Researcher: The target is an SgcJ/EcaC family oxidoreductase from a Betaproteobacteria bacterium.

Target sequence: MSAFREALGRHLLAIEERDLDALAATVAPDGVLLVMADGRLVRSTEEFLRTHREWFAMKNWRLEVKPVHVYESAALGVALLHLEYREHPPDRPPTRQLSLLTLVFQNRNGKWLMFQDQNTPIQK

Starting minibinder: SMTSEERLAAASDLLFEVYLELKKAQRRGVDPEEVERMARRFDRLYSWFEDLEERGADSDEIKRLSRALEALLKEIKDLLERQRRAQ

Predicted starting complex, target first:
């Protein structure tokens, strides 16, 4: 696997494991842009990590990730991923949400860091 | 009617999916001998993909690789599901 694909893998595994430190190691420390499914924007790495810390603390969700397409150049790596997000709070029926996730990584002297995370909801 | 190039690209995406699921199983560390056998199968399939990519193989050969990757993917996902239920 390429260095980009390995970094992408570490990023996705960190989410699977709810490991904030592992996630932070794959993210650009000087800034990221997160586009949320509802159109809200997160414009800093600090806020990105705070949002993910809060999310990782929640226990009643699972995320399934399926790669749709992975593009790589010398400078940029782009992954399009199909997400299936399920929640089952103890006091409510389970819910299921589908979306496409785009992650963009930049090569910084051989270290691949995510700097843009964009969510596109799938509606039926 | 996908082209051979389109099939090879789809196989590459499938290889990455298998890689991800295999890494999940390796990090859990519960079934180390079974996971190591799956890792050796992945390495062989990855080598096969590289050979097909270099030779410009026809669609039927690429389809056979994809079916082998799908079979391995299913086995890994079944293992991960068993491990999840056992915790």

Modeller: All structures and binding outcomes here are computed predictions, not measurements.

Researcher: The first step mutates the binder's first helix: Ser12 to His, Phe16 to Tyr and Glu17 to Ser. On the target, Ser12 grazes Arg5, Phe16 rests against Arg5, Leu8 and Pro67, and Glu17 touches Pro67 and salt-bridges Lys66.

Modeller: Computed binding drops sharply, leaving no reliable pose. Phe16's largely nonpolar patch may dislike a hydroxyl, but any of the three could be responsible.

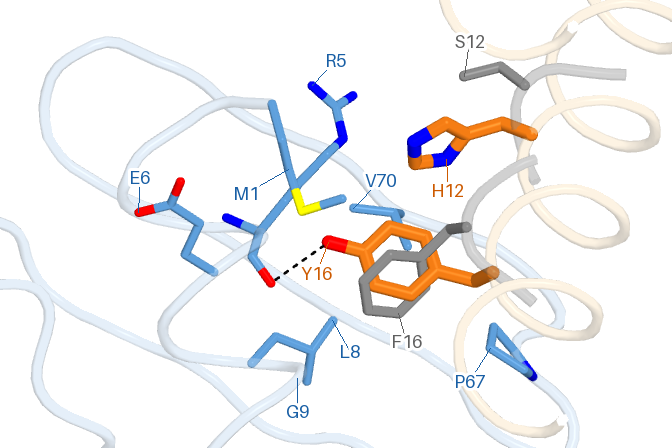
Phe16 to Tyr and Ser12 to His near target Arg5, Leu8 and Pro67, with old side chains gray, new ones orange and target residues blue. Only one of the repeated predictions is pictured each time, with dashes for its possible hydrogen bonds; the text follows the consensus of the predictions, so the two can differ.

Researcher: What about Leu20 to Tyr with Arg27 to Lys? Leu20 touches target Leu12, and Arg27 salt-bridges target Glu17.

Modeller: The pair is predicted to weaken binding greatly. With no dependable placement, the mutations' effects can't be separated.

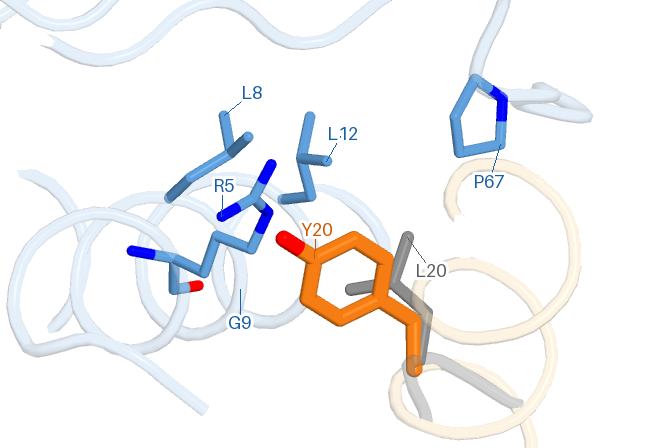
Leu20 to Tyr, overlaid on the earlier pose, near target Leu8, Gly9 and Leu12.

Researcher: Next come Asp13 to Gln, Tyr19 to Trp and, in the second helix, Tyr46 to Glu. Asp13 touches target His69 and hydrogen-bonds to target Val70's backbone. Both tyrosines touch target Met1.

Modeller: Computed binding goes up, making this the running best. Gln13 lies against His69 and Val70, Trp19 covers target Met1, Glu6 and Gly9, and Glu46 hydrogen-bonds to Met1's backbone. Binder Ser12 also gains hydrogen bonds to target Arg5. Broader coverage may help, though no one mutation can take the credit.

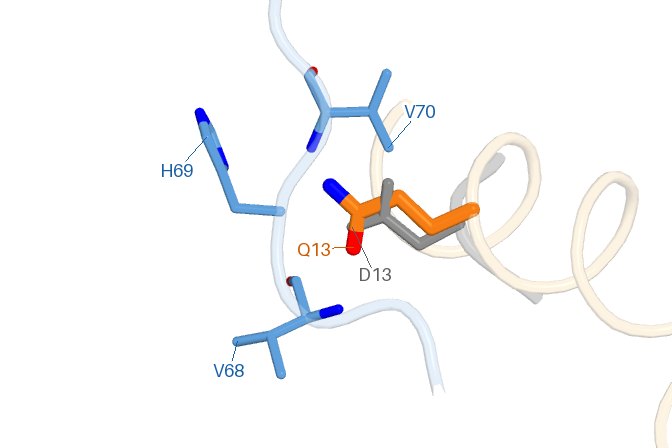
Asp13 to Gln beside target Val68, His69 and Val70.

Researcher: And Phe16 to Asn with binder Glu17 to Tyr? Phe16 now contacts target Arg5, Leu8, Gly9, Leu12 and Pro67, while Glu17 still pairs with target Lys66.

Modeller: Computed binding falls steeply, and no convincing pose emerges. Small, polar Asn probably can't replace the ring's hydrophobic packing, although Tyr17 may contribute.

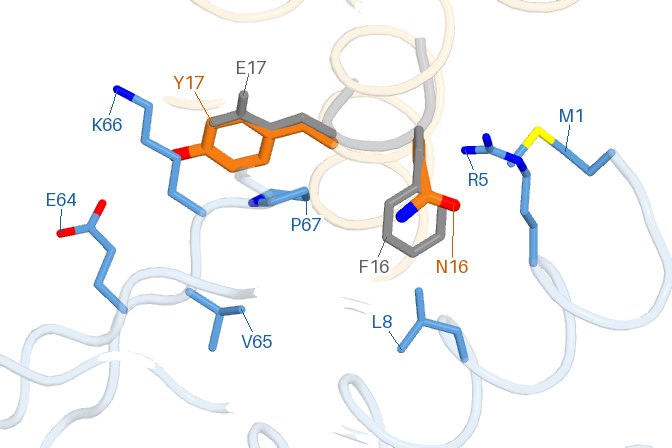
Phe16 to Asn and Glu17 to Tyr near target Leu8, Lys66 and Pro67.

Researcher: Take Leu20 to His with Glu81 to Ile. Leu20 sits against target Leu12 and Leu13. Glu81, in the third helix, has no lasting target contact.

Modeller: These are predicted to weaken binding substantially. His20 keeps both leucine contacts and hydrogen-bonds to target Glu16, but binder Lys24 and Arg28 lose their contacts with Glu16. Ile81 stays off the target. Histidine may be too polar for the leucines, though it isn't tested alone.

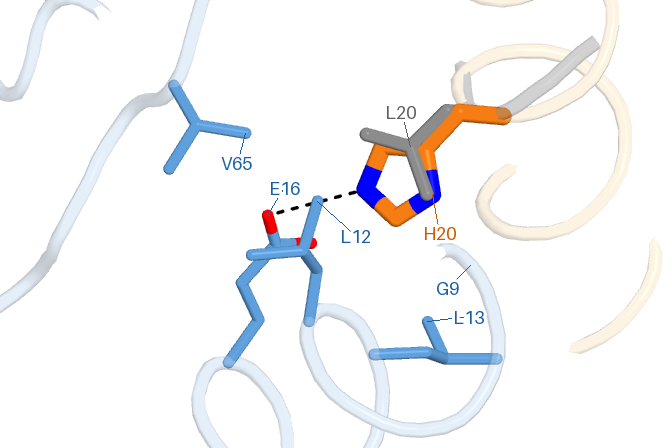
Leu20 to His beside target Leu12, Leu13 and Glu16.

Researcher: How about Leu15 to His and Glu46 to Gly? Leu15 brushes target Met1, and Glu46 hydrogen-bonds to Met1's backbone.

Modeller: Computed binding holds about level, so the running best stays. His15 still brushes Met1 and Gly46 loses contact, suggesting that the hydrogen bond matters little.

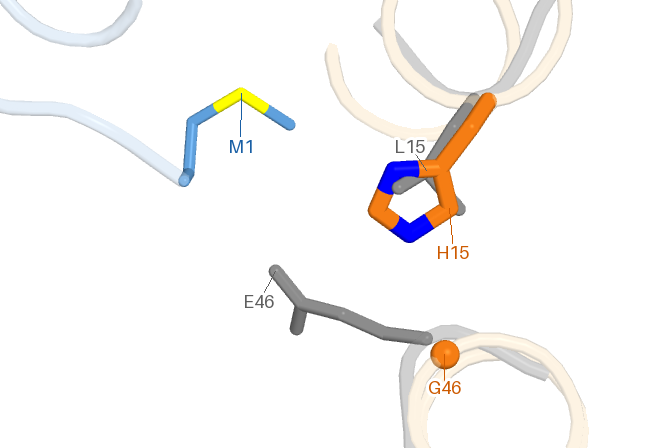
Leu15 to His and Glu46 to Gly around target Met1.

Researcher: Now Trp19 to Glu, Lys23 to Trp and Arg27 to Tyr. On the target, Trp19 covers Met1, Glu6 and Gly9, Lys23 and Arg27 touch Leu13, and Arg27 pairs with Glu17.

Modeller: Computed binding goes down a long way, with no trustworthy pose. Adding an acid and removing two positive charges probably suits this glutamate-bearing target helix poorly.

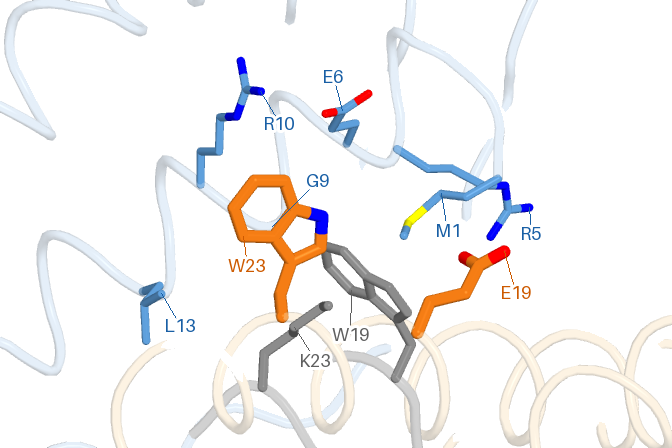
Trp19 to Glu and Lys23 to Trp near target Glu6, Gly9 and Leu13.

Researcher: What of Lys24 to Tyr with Arg84 to Trp? Lys24 lies against target Leu13 and Glu16. Arg84, in the third helix, touches the similarly charged target Arg62.

Modeller: Together they are predicted to weaken binding severely. Both rings keep the old packing partners, so contacts alone don't explain it. Losing positive charge near Glu16 may outweigh any relief beside Arg62.

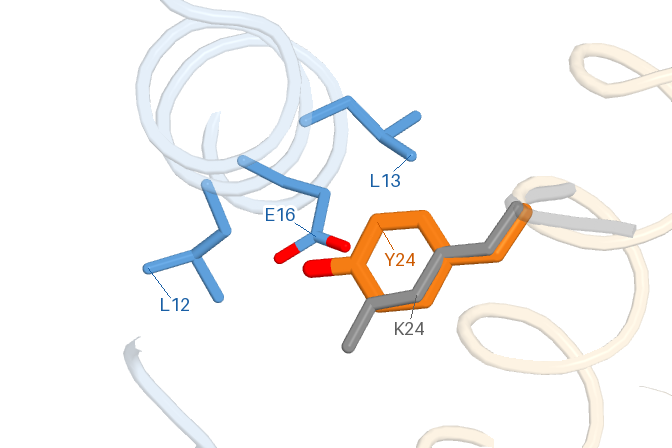
Lys24 to Tyr beside target Leu12, Leu13 and Glu16.

Researcher: Suppose the only mutation is binder Glu17 to Pro. The glutamate touches target Pro67 and salt-bridges target Lys66.

Modeller: Computed binding is essentially unchanged, and the proline isn't kept. It still touches Pro67, but the salt bridge goes, as do binder Ser12's hydrogen bonds to target Arg5. Binder Gln13 gains one to target Val70's backbone. The salt bridge looks dispensable, or its loss is offset.

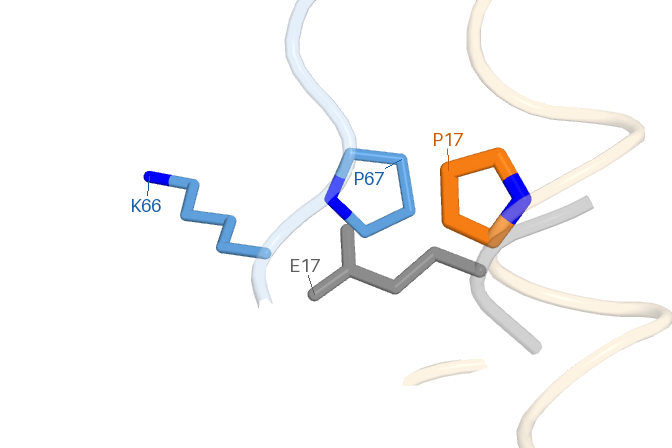
Glu17 to Pro beside target Lys66 and Pro67.

Researcher: And Lys24 to His alone, where lysine meets target Leu13 and Glu16?

Modeller: Computed binding plunges. His24 touches and hydrogen-bonds to Glu16 but no longer reaches Leu13. Since tyrosine keeps that leucine contact and also fares poorly, the likelier shared cause is losing a flexible, positive side chain.

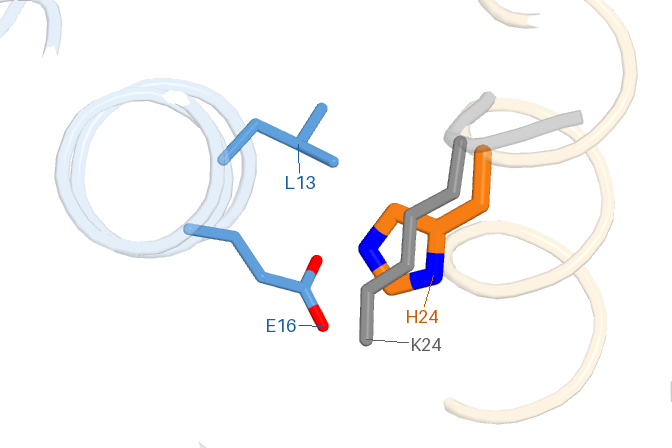
Lys24 to His beside target Leu13 and Glu16.

Researcher: Next is Arg27 to Pro. The arginine touches target Leu13 and salt-bridges target Glu17.

Modeller: That is predicted to weaken binding. Pro27 makes no sustained target contact. It probably lacks the necessary reach and charge, and may also disturb the helix.

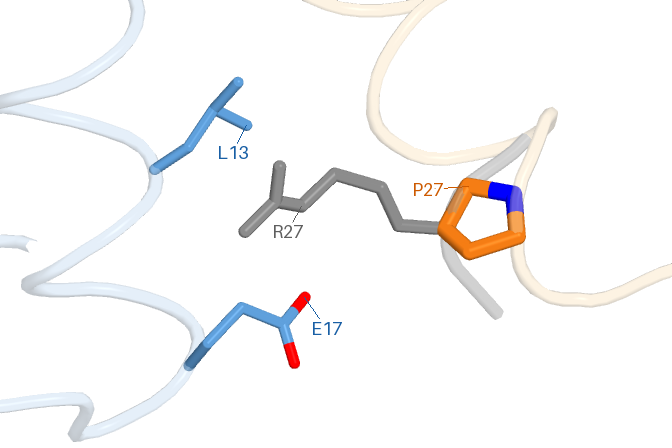
Arg27 to Pro near target Leu13 and Glu17.

Researcher: What about Trp19 to Tyr with Leu20 to Tyr? On the target, Trp19 contacts Met1, Glu6 and Gly9, and Leu20 contacts Leu12 and Leu13.

Modeller: Computed binding rises, and this becomes the running best. Tyr19 keeps Met1 and Glu6. Tyr20 spreads across target Gly9, Leu12, Leu13 and Glu16, hydrogen-bonding to Glu16 and both leucines' backbones. Binder Arg27 switches its salt bridge to target Asp19, and Arg28 switches to target Glu17.

Tyr20's mix of packing and hydrogen bonding plausibly drives the gain, though it isn't isolated. Its poor showing in the second step may reflect the accompanying Lys27 or the different residues at binder positions 13 and 46.

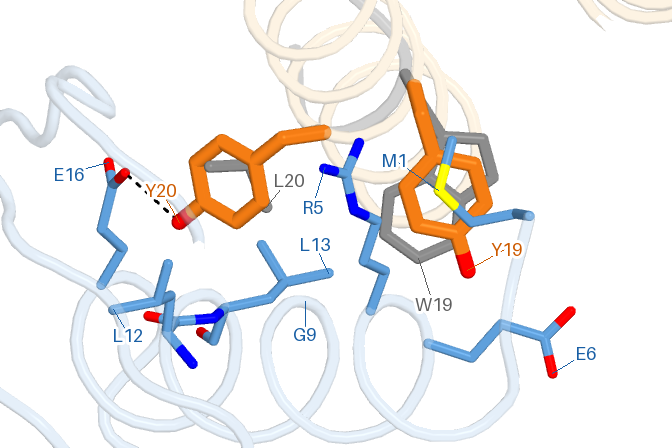
Leu20 to Tyr and Trp19 to Tyr near target Met1, Glu6, Leu12, Leu13 and Glu16.

Researcher: Now Ser12 to Gly and binder Glu17 to Asp. Ser12 hydrogen-bonds to target Arg5, and Glu17 rests on target Pro67.

Modeller: Computed binding goes down markedly. Gly12 loses Arg5, and Asp17 only skims Pro67. The Pro17 variant shed Ser12's hydrogen bonds at no clear cost, so reduced packing or a less stable helix may matter more here.

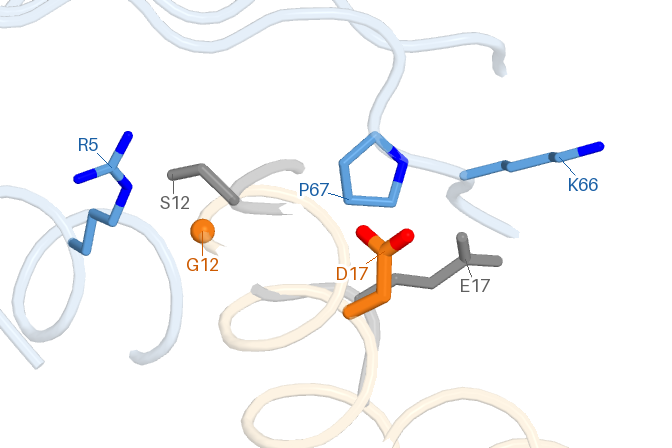
Glu17 to Asp and Ser12 to Gly near target Arg5, Lys66 and Pro67.

Researcher: Consider Tyr19 to Glu, Tyr20 to Asp and Arg27 to His. On the target, Tyr19 touches Met1 and Glu6, Tyr20 spans Gly9, Leu12, Leu13 and Glu16, and Arg27 pairs with Asp19.

Modeller: They are predicted to weaken binding drastically, and the binder finds no credible placement. Two packing rings give way to acids, which Glu6 and Glu16 probably repel, and the arginine's charge goes too.

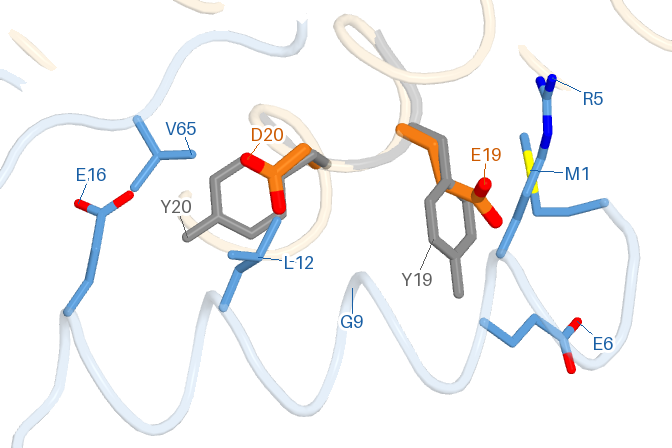
Tyr20 to Asp and Tyr19 to Glu, overlaid on the earlier pose, near target Glu6, Leu12 and Glu16.

Researcher: What does Gln13 to Leu do? The glutamine touches target His69 and Val70, hydrogen-bonding to Val70's backbone.

Modeller: Computed binding goes up, giving a new running best. Binder Leu13 gives up the hydrogen bond but lies against target Val68, His69 and Val70. Binder Tyr20 also reaches target Val65, and binder Glu17 regains its bridge to target Lys66. This single mutation suggests that the valine-flanked patch favors hydrophobic packing over a polar contact.

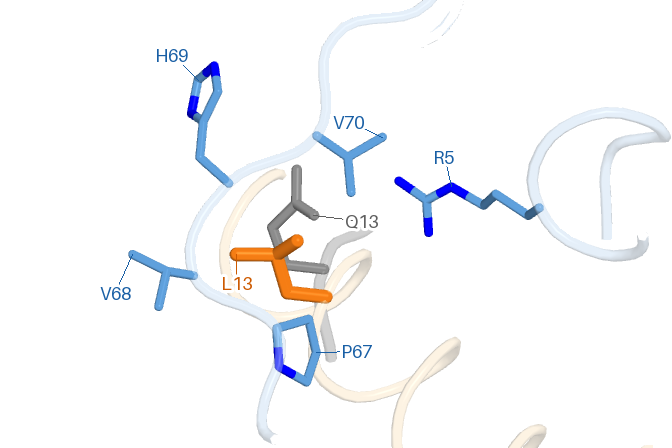
Gln13 to Leu beside target Val68, His69 and Val70.

Researcher: And Lys24 to Tyr, Glu46 to Asn and Arg84 to Lys? On the target, Lys24 touches Leu13 and salt-bridges Glu16, Glu46 hydrogen-bonds to Met1's backbone, and Arg84 sits near Arg62.

Modeller: Computed binding falls heavily, without a reliable pose. Replacing Lys24 is the likeliest cause, given the result with histidine alone.

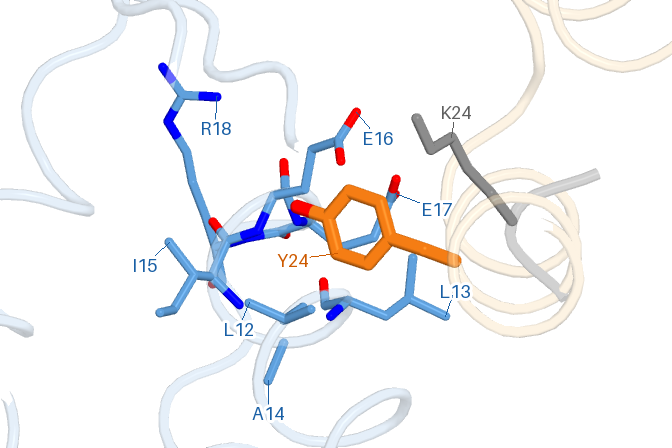
Lys24 to Tyr, overlaid on the earlier pose, near target Leu13, Glu16 and Glu17.

Researcher: Which design is best overall?

Modeller: The one from the Gln13 to Leu step, with computed binding far above the start and a confidently modelled interface. Its net mutations are Asp13 to Leu, Leu20 to Tyr and Tyr46 to Glu, since position 19 returns to Tyr.

Final sequence: SMTSEERLAAASLLLFEVYYELKKAQRRGVDPEEVERMARRFDRLESWFEDLEERGADSDEIKRLSRALEALLKEIKDLLERQRRAQ

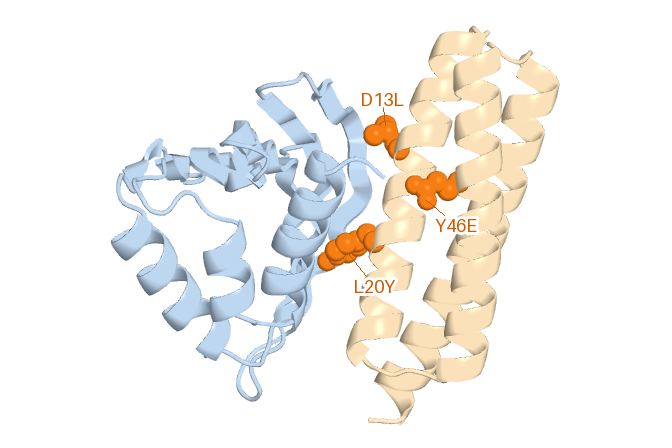
The final complex, with the target pale blue, the binder pale orange and side chains that differ from the start as orange spheres.

Researcher: So what does this target want from a binder?

Modeller: The predictions favor hydrophobic and aromatic packing from the binder's first helix: Leu13 against target Val68 to Val70, Phe16 among target Leu8, Leu12 and Pro67, and an aromatic at 19 over target Met1 and Glu6. In this setting they also favor Tyr20, which both packs and hydrogen-bonds around target Leu12, Leu13 and Glu16.

Further along, they favor long, positive side chains, with Lys24, Arg27 and Arg28 facing target Glu16, Glu17 and Asp19. Binder positions 15, 17 and 46 tolerate some change.

The clearest things to avoid are replacing Lys24 with a ring and Arg27 with proline. On evidence from combined mutations only, the predictions also disfavor polar replacements for Phe16, acids at 19 and 20, and Gly12 with Asp17.